# Substitutions at a nanobody's interface with UPF0102 protein E2O74_06780

The target, UPF0102 protein E2O74_06780 from a Chloroflexota bacterium: MTSHLTPRELGTHGERLAEEHLVGLGYRILDRNWRWQKGELDLVAEQGDEVVFVEVKTRRSQTYGPPEESITRAKRDKLIQTAYAYLGSANRQDVHWRIDVVAIDMERDGTVIRLEHIVSAVEGD

The starting nanobody (VHH): QVQLQESGGGLVQAGGSLRLSCAASGNVDSIYRMGWYRQAPGKEREFVASIDNGGKANYADSVKGRFTISRDNAKNTVYLQMNSLKPEDTAVYYCAVALASRGYRLRLTLYWGQGTQVTVSS

The site combined a target helix, with contacts from Arg16 to Leu25, and a strand running from Arg114 to Val119. The binder's CDR3 paired with that strand, its Leu106, Leu108 and Leu110 making backbone hydrogen bonds to target Val119, His117 and Leu115, respectively. CDR1, CDR2 and framework residues met the helix.

All structures and binding outcomes here were computed by a model, and none was measured. Numbering is sequential along each chain and follows no antibody scheme. Each round altered the binder and was compared with the baseline, the best design up to that point.

## Round 1: R107K

Binder Arg107, in CDR3, lay against target Ile118 and formed salt bridges with Glu69 and Glu116. With lysine, predicted binding was essentially unchanged, and the baseline kept arginine. Lys107 touched target Glu116 and Ile118 without either bridge, suggesting that a long, positive side chain mattered more than a particular ion pair.

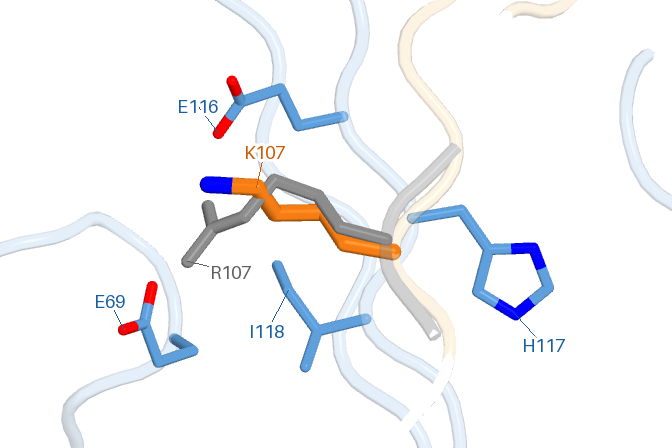
R107K near target Glu69, Glu116 and Ile118, with the old side chain gray, the new one orange and target residues blue. Each close-up shows one of several predicted models, with close polar atoms joined by dashes; a bond that most other predictions lack is treated as absent in the text.

## Round 2: S50T+L108A

Binder Ser50, in CDR2, hydrogen-bonded to the backbone of target Gly24, while Leu108 paired with target His117 and rested on Leu25. The variant was predicted to bind far worse and was dropped. It could not be placed reliably on the target. Alanine may have removed useful hydrophobic bulk, or threonine's methyl may have crowded the helix, but neither was tested alone.

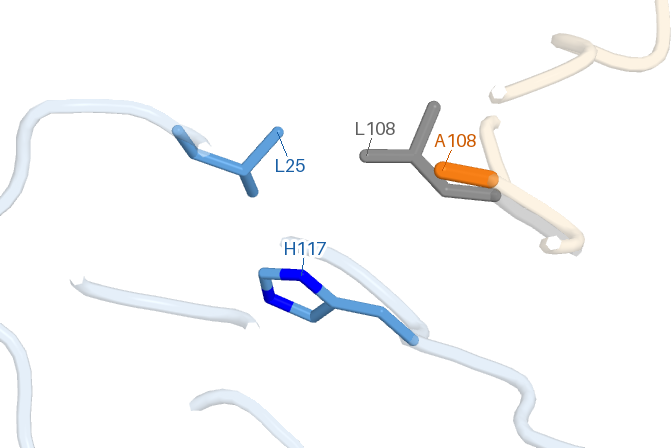
L108A, laid onto the earlier design's pose, beside target Leu25 and His117.

## Round 3: L106K

Binder Leu106 held target Val119 through both packing and backbone pairing. Lysine was predicted to be very harmful, so leucine stayed. Both contacts survived, although binder Arg107 lost its bridge to target Glu69. Since round 1 had tolerated that loss, the likelier cost was putting a charge beside a hydrophobic valine.

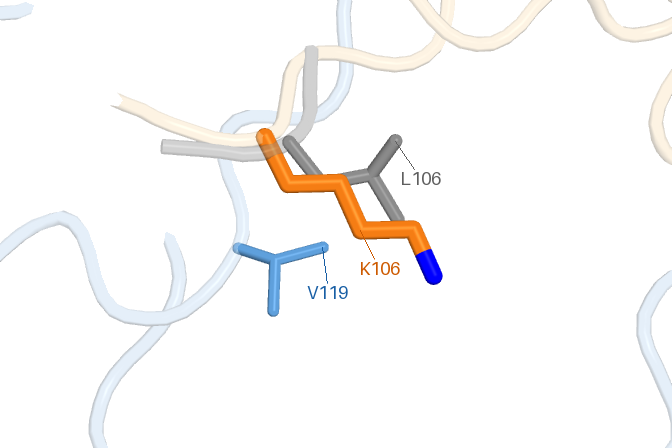
L106K next to target Val119.

## Round 4: Y32W+L106H

Binder Tyr32, in CDR1, leaned on target Leu25, and Leu106 on target Val119. Replacing both sharply reduced predicted binding, and the baseline stood. No dependable arrangement of the complex emerged, so the contacts could not show whether the larger tryptophan or the more polar histidine was responsible.

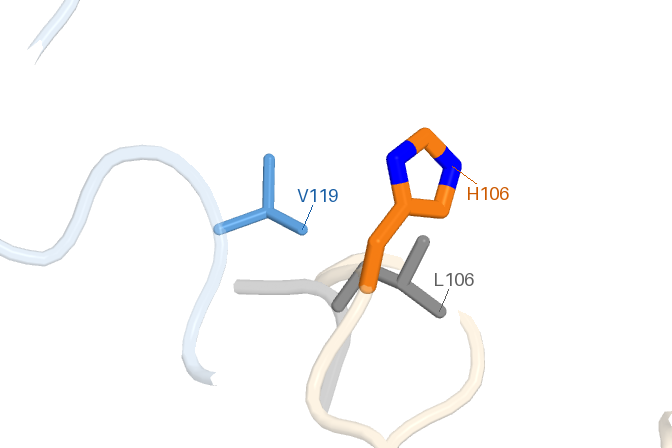
L106H with target Val119.

## Round 5: L110N

At one end of the paired stretch, binder Leu110 lay against target Leu115 and bonded to its backbone. Asparagine was far inferior by the score and was not kept. It preserved these contacts and added a hydrogen bond to target His21, while binder Arg107 lost its bridge to target Glu69. The new bond apparently could not compensate for a small polar side chain covering Leu115 less well.

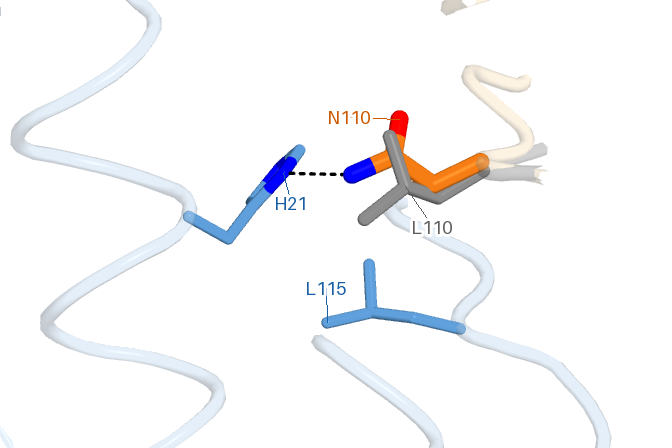
L110N beside target His21 and Leu115.

## Round 6: L106S

Serine replaced binder Leu106, the partner of target Val119. Predicted binding fell steeply, leaving the baseline as it was. Ser106 still touched Val119 and paired with it, and binder Arg107 again lost its bridge to target Glu69. Serine is uncharged, which pointed to lost hydrophobic surface as the problem it shared with lysine.

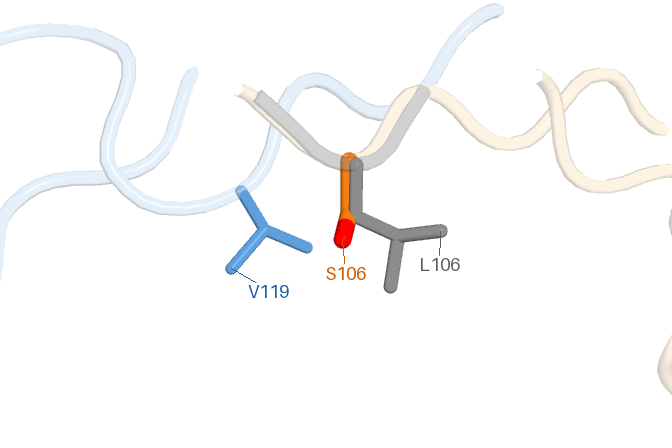
L106S alongside target Val119.

## Round 7: L108Y

Binder Leu108 linked the two parts of the site, pairing with target His117 and touching Leu25. The tyrosine variant was predicted to bind much worse and was discarded. Its ring reached target His21, Leu25, His117 and Val119, and binder Arg107 gained a bridge to target Glu68. However, binder Tyr37 lost its packing against target Glu20, and binder Phe47 and Asn58 lost target Val23. The ring may have wedged the nanobody away from the helix.

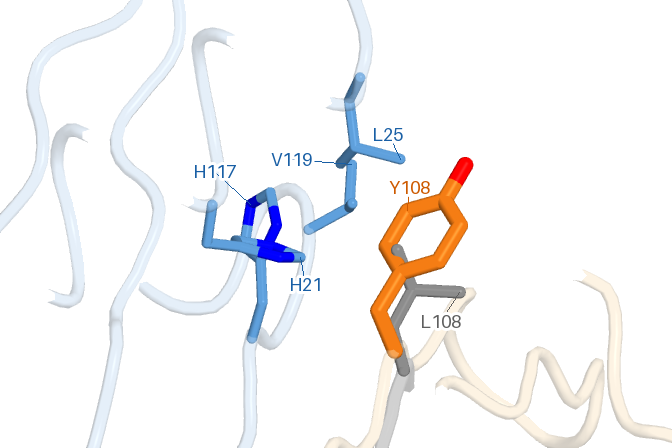
L108Y among target His21, Leu25, His117 and Val119.

## Round 8: Y32V+R107H

Binder Tyr32 touched target Leu25, while Arg107 bridged target Glu69 and Glu116. Together the substitutions reduced predicted binding, and neither was retained.

Val32 had no persistent contact, and His107 lay against target Pro67, Glu68 and Ile118 without salt bridges. Binder Arg33 lost its hydrogen bond to target Gly24, though binder Arg105 gained a bridge to target Glu123. A looser hold on the helix and the missing charge could each have contributed.

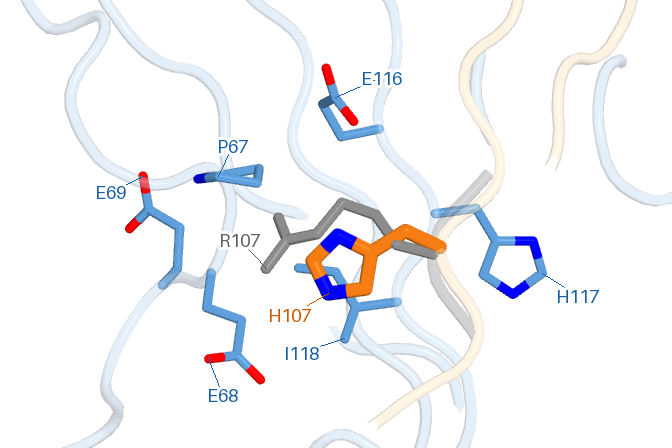
R107H near target Pro67, Glu68, Glu69, Glu116 and Ile118.

## Round 9: R105S+R107Y

Binder Arg105 lay across target Ile118 and Ala121 and hydrogen-bonded to the backbones of Ser120 and Ala121. Binder Arg107 engaged target Glu69, Glu116 and Ile118. The pair was predicted to be harmful and was set aside.

Ser105 only grazed the target, Tyr107 retained just Ile118, and binder Thr109 came off target Glu116. Removing two positive side chains near several glutamates probably cost electrostatic attraction as well as packing.

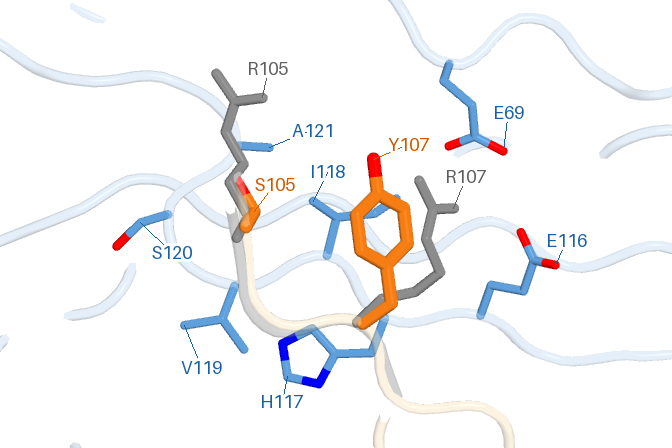
R105S+R107Y with target Glu69 and the stretch from Glu116 to Ala121.

## Round 10: L106N

Binder Leu106, against target Val119, became asparagine, which is similarly branched but polar. Predicted binding was greatly reduced, and leucine remained. Backbone pairing persisted, but packing against Val119 disappeared, as did that of binder Tyr32 against target Leu25. A leucine-like shape seemed insufficient without its hydrophobicity.

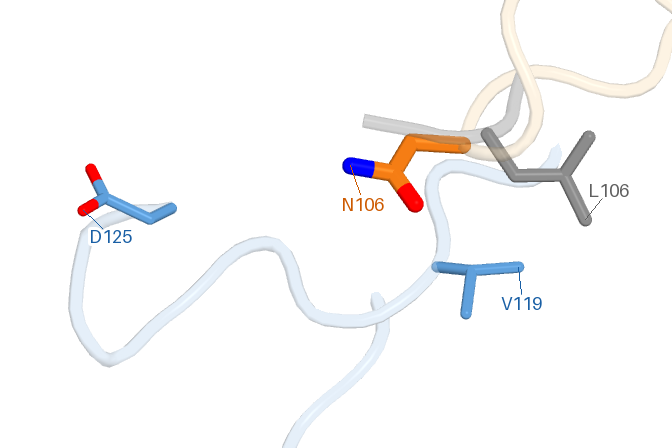
L106N with target Val119 and Asp125.

## Round 11: T109R+L110F

Binder Thr109 and Leu110 sat against target Glu116 and Leu115, respectively. The double substitution was inferior by the score and was not adopted. Arg109 formed a salt bridge with Glu116 but also pressed against positively charged target Arg114. Phe110 kept the Leu115 contacts and reached target His21. Charge repulsion or the ring's bulk may have outweighed those additions.

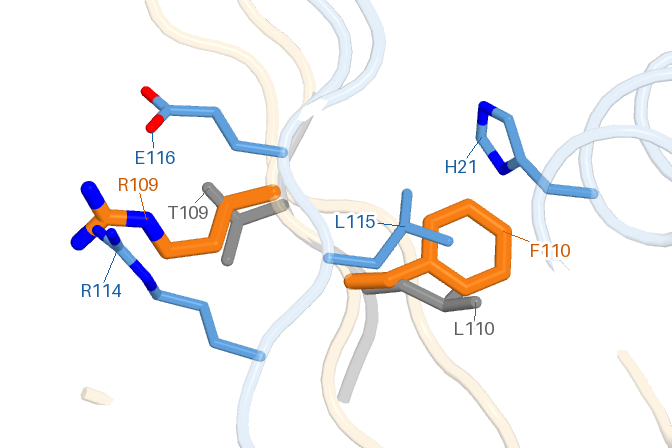
T109R+L110F beside target His21, Arg114, Leu115 and Glu116.

## Round 12: R105K+L110Q

Binder Arg105 contacted target Ile118, Ser120 and Ala121, and Leu110 paired with target Leu115. Predicted binding improved, and this variant became the baseline.

Lys105 kept the packing and the hydrogen bond to Ala121, though not the one to Ser120. Gln110 preserved both kinds of contact with Leu115, and its extra methylene may have let it pack better than asparagine had. The contacts did not explain the gain, however, and neither substitution could be credited separately.

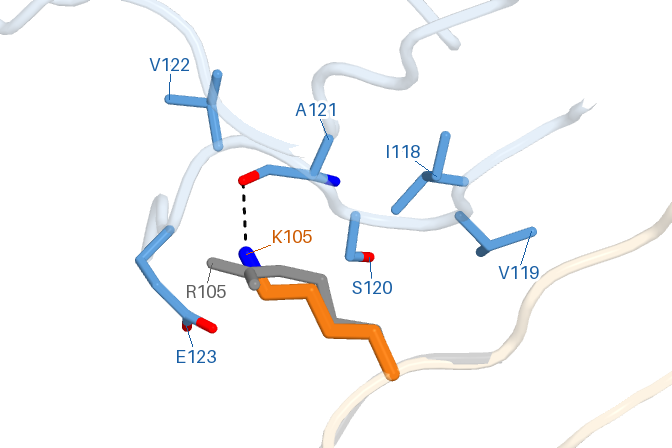
R105K alongside target Ile118, Ser120, Ala121 and Glu123.

## Round 13: R107N

In the new baseline, binder Arg107 bridged target Glu116 and rested on Ile118. Asparagine was predicted to be severely harmful, so arginine stayed. Asn107 merely brushed the strand, and binder Tyr32, Tyr37 and Glu44 lost interactions with target Leu25, Glu20 and Arg16, respectively. Losing reach and charge here may have unsettled the wider interface.

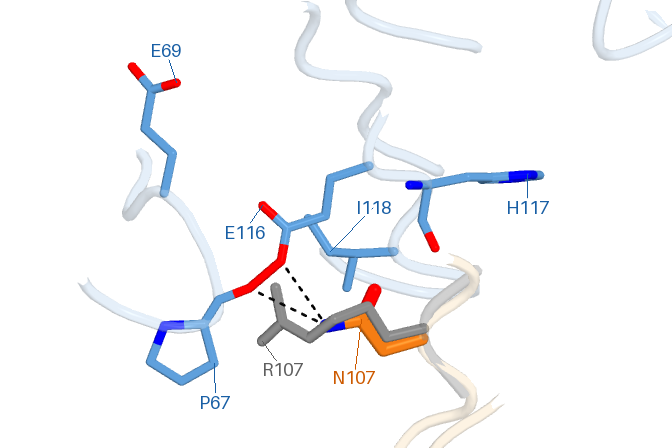
R107N near target Glu116, His117 and Ile118.

## Round 14: L106K+T109V

Binder Leu106 still engaged target Val119, whereas Thr109 now only skimmed target Leu115 and Glu116. The combination was predicted to bind far worse and went no further. Its position on the target was too uncertain for contacts to be read. Round 3 made lysine the likelier cause, leaving valine's effect unknown.

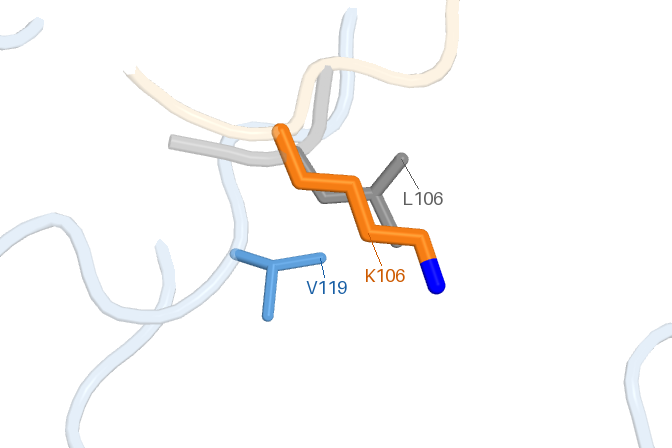
L106K shown with target Val119.

## Round 15: Y32V+L106Q

Binder Tyr32 and Leu106 covered target Leu25 and Val119, respectively. Predicted binding dropped heavily, and the baseline held. Val32 found no lasting partner, Gln106 kept the Val119 contacts, and binder Glu44 gained a hydrogen bond to target His13. The result fitted a hydrophobic preference at position 106, although losing the tyrosine may also have mattered.

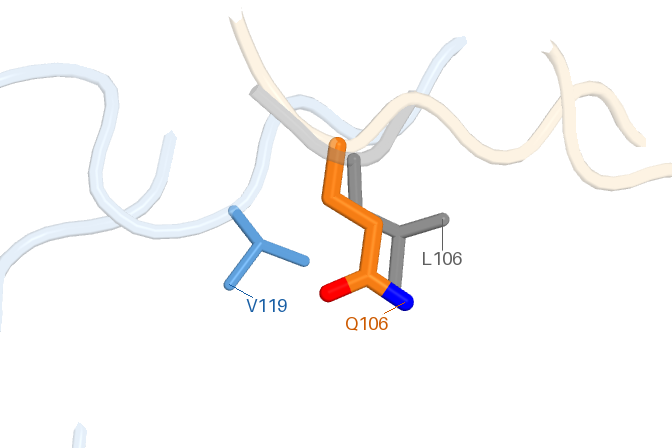
L106Q beside target Val119.

## Round 16: R107Y

Binder Arg107, the partner of target Glu116 and Ile118, became tyrosine, this time alone. The variant was far inferior by the score and was rejected. Tyr107 kept Ile118 but could not form the salt bridge. Binder Leu108 gained packing against target His117, while binder Asn58 lost its bond to target Val23. Bulk apparently could not replace positive charge.

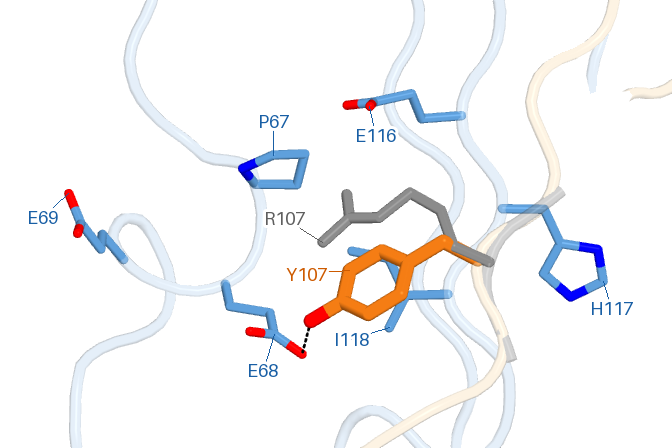
R107Y near target Glu69, Glu116 and Ile118.

## Round 17: N58R

Binder Asn58, in CDR2, hydrogen-bonded to the backbone of target Val23 near the helix's end. Arginine reduced predicted binding and was not carried forward. It traded that bond for contact with target Gly26, and binder Glu44 lost its bridge to target Arg16. The short amide was probably better suited to meeting the nearby backbone.

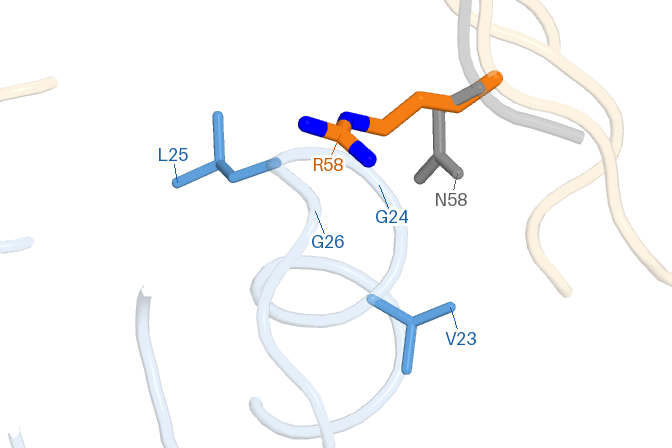
N58R beside target Val23, Gly24, Leu25 and Gly26.

## Round 18: A98V

Binder Ala98, near the start of CDR3, had no consistent contact with the target. Valine was predicted to be helpful and entered the baseline. It touched target Leu25 only lightly, but binder Leu108 gained packing against target His117, and binder Gln110 gained a hydrogen bond to target His21. Binder Tyr32 meanwhile left Leu25. The benefit may have been indirect, with the branched side chain adjusting how CDR3 sat.

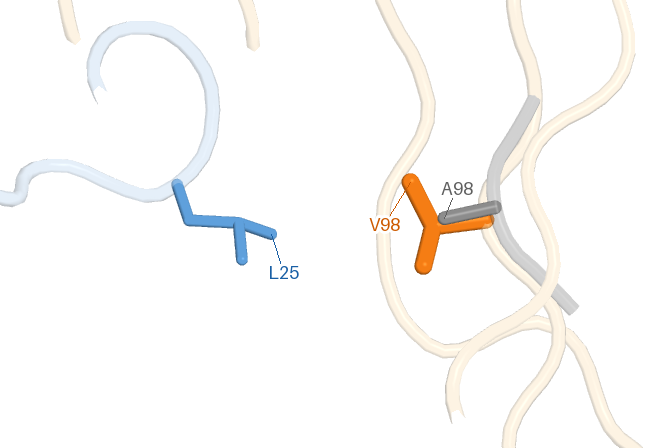
A98V near target Leu25.

## The final design: A98V+R105K+L110Q

The best design overall carried the substitutions from rounds 12 and 18. It was predicted to bind better than the starting nanobody, and its interface was modelled with confidence.

Its sequence: QVQLQESGGGLVQAGGSLRLSCAASGNVDSIYRMGWYRQAPGKEREFVASIDNGGKANYADSVKGRFTISRDNAKNTVYLQMNSLKPEDTAVYYCAVVLASRGYKLRLTQYWGQGTQVTVSS

In this model, binder Lys105 bridged target Glu123 and bonded to the backbone of Ser120. Binder Tyr111 lay against target Arg114, and binder Trp112 against target Val112 and Leu115.

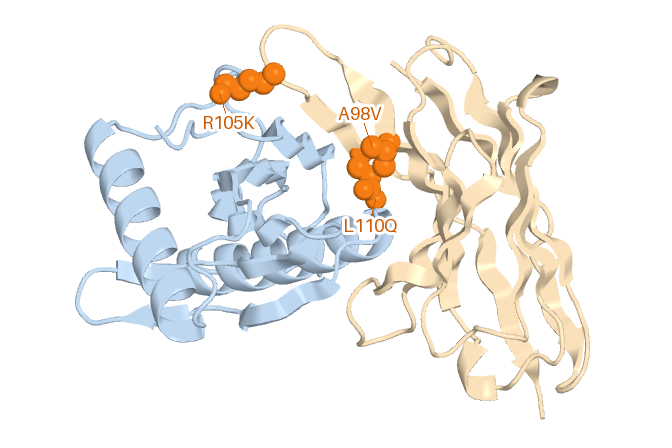
The final complex, with the target pale blue, the binder pale orange and the side chains of A98V+R105K+L110Q as orange spheres.

## What this target wants from a binder

The predictions favored a CDR3 paired with the target strand through binder positions 106, 108 and 110, although backbone pairing alone was not enough. Leucine was preferred at 106, against target Val119, and at 108, between strand and helix. Position 107 favored a long, positive side chain near target Glu116, either arginine or lysine. Lys105 and Gln110 were favored as a pair, and valine over alanine at 98.

On the helix, the favored design kept hydrogen bonds from binder Arg33, Ser50 and Asn58 to the backbone at target Val23 and Gly24, supported by the binder's aromatic Tyr37 and Phe47.

The predictions argued against polar residues at binder position 106, neutral ones at 107, tyrosine at 108, asparagine at 110 and arginine at 58. Extra local contacts were a poor guide to predicted binding, particularly when they came at the expense of the hold on the helix.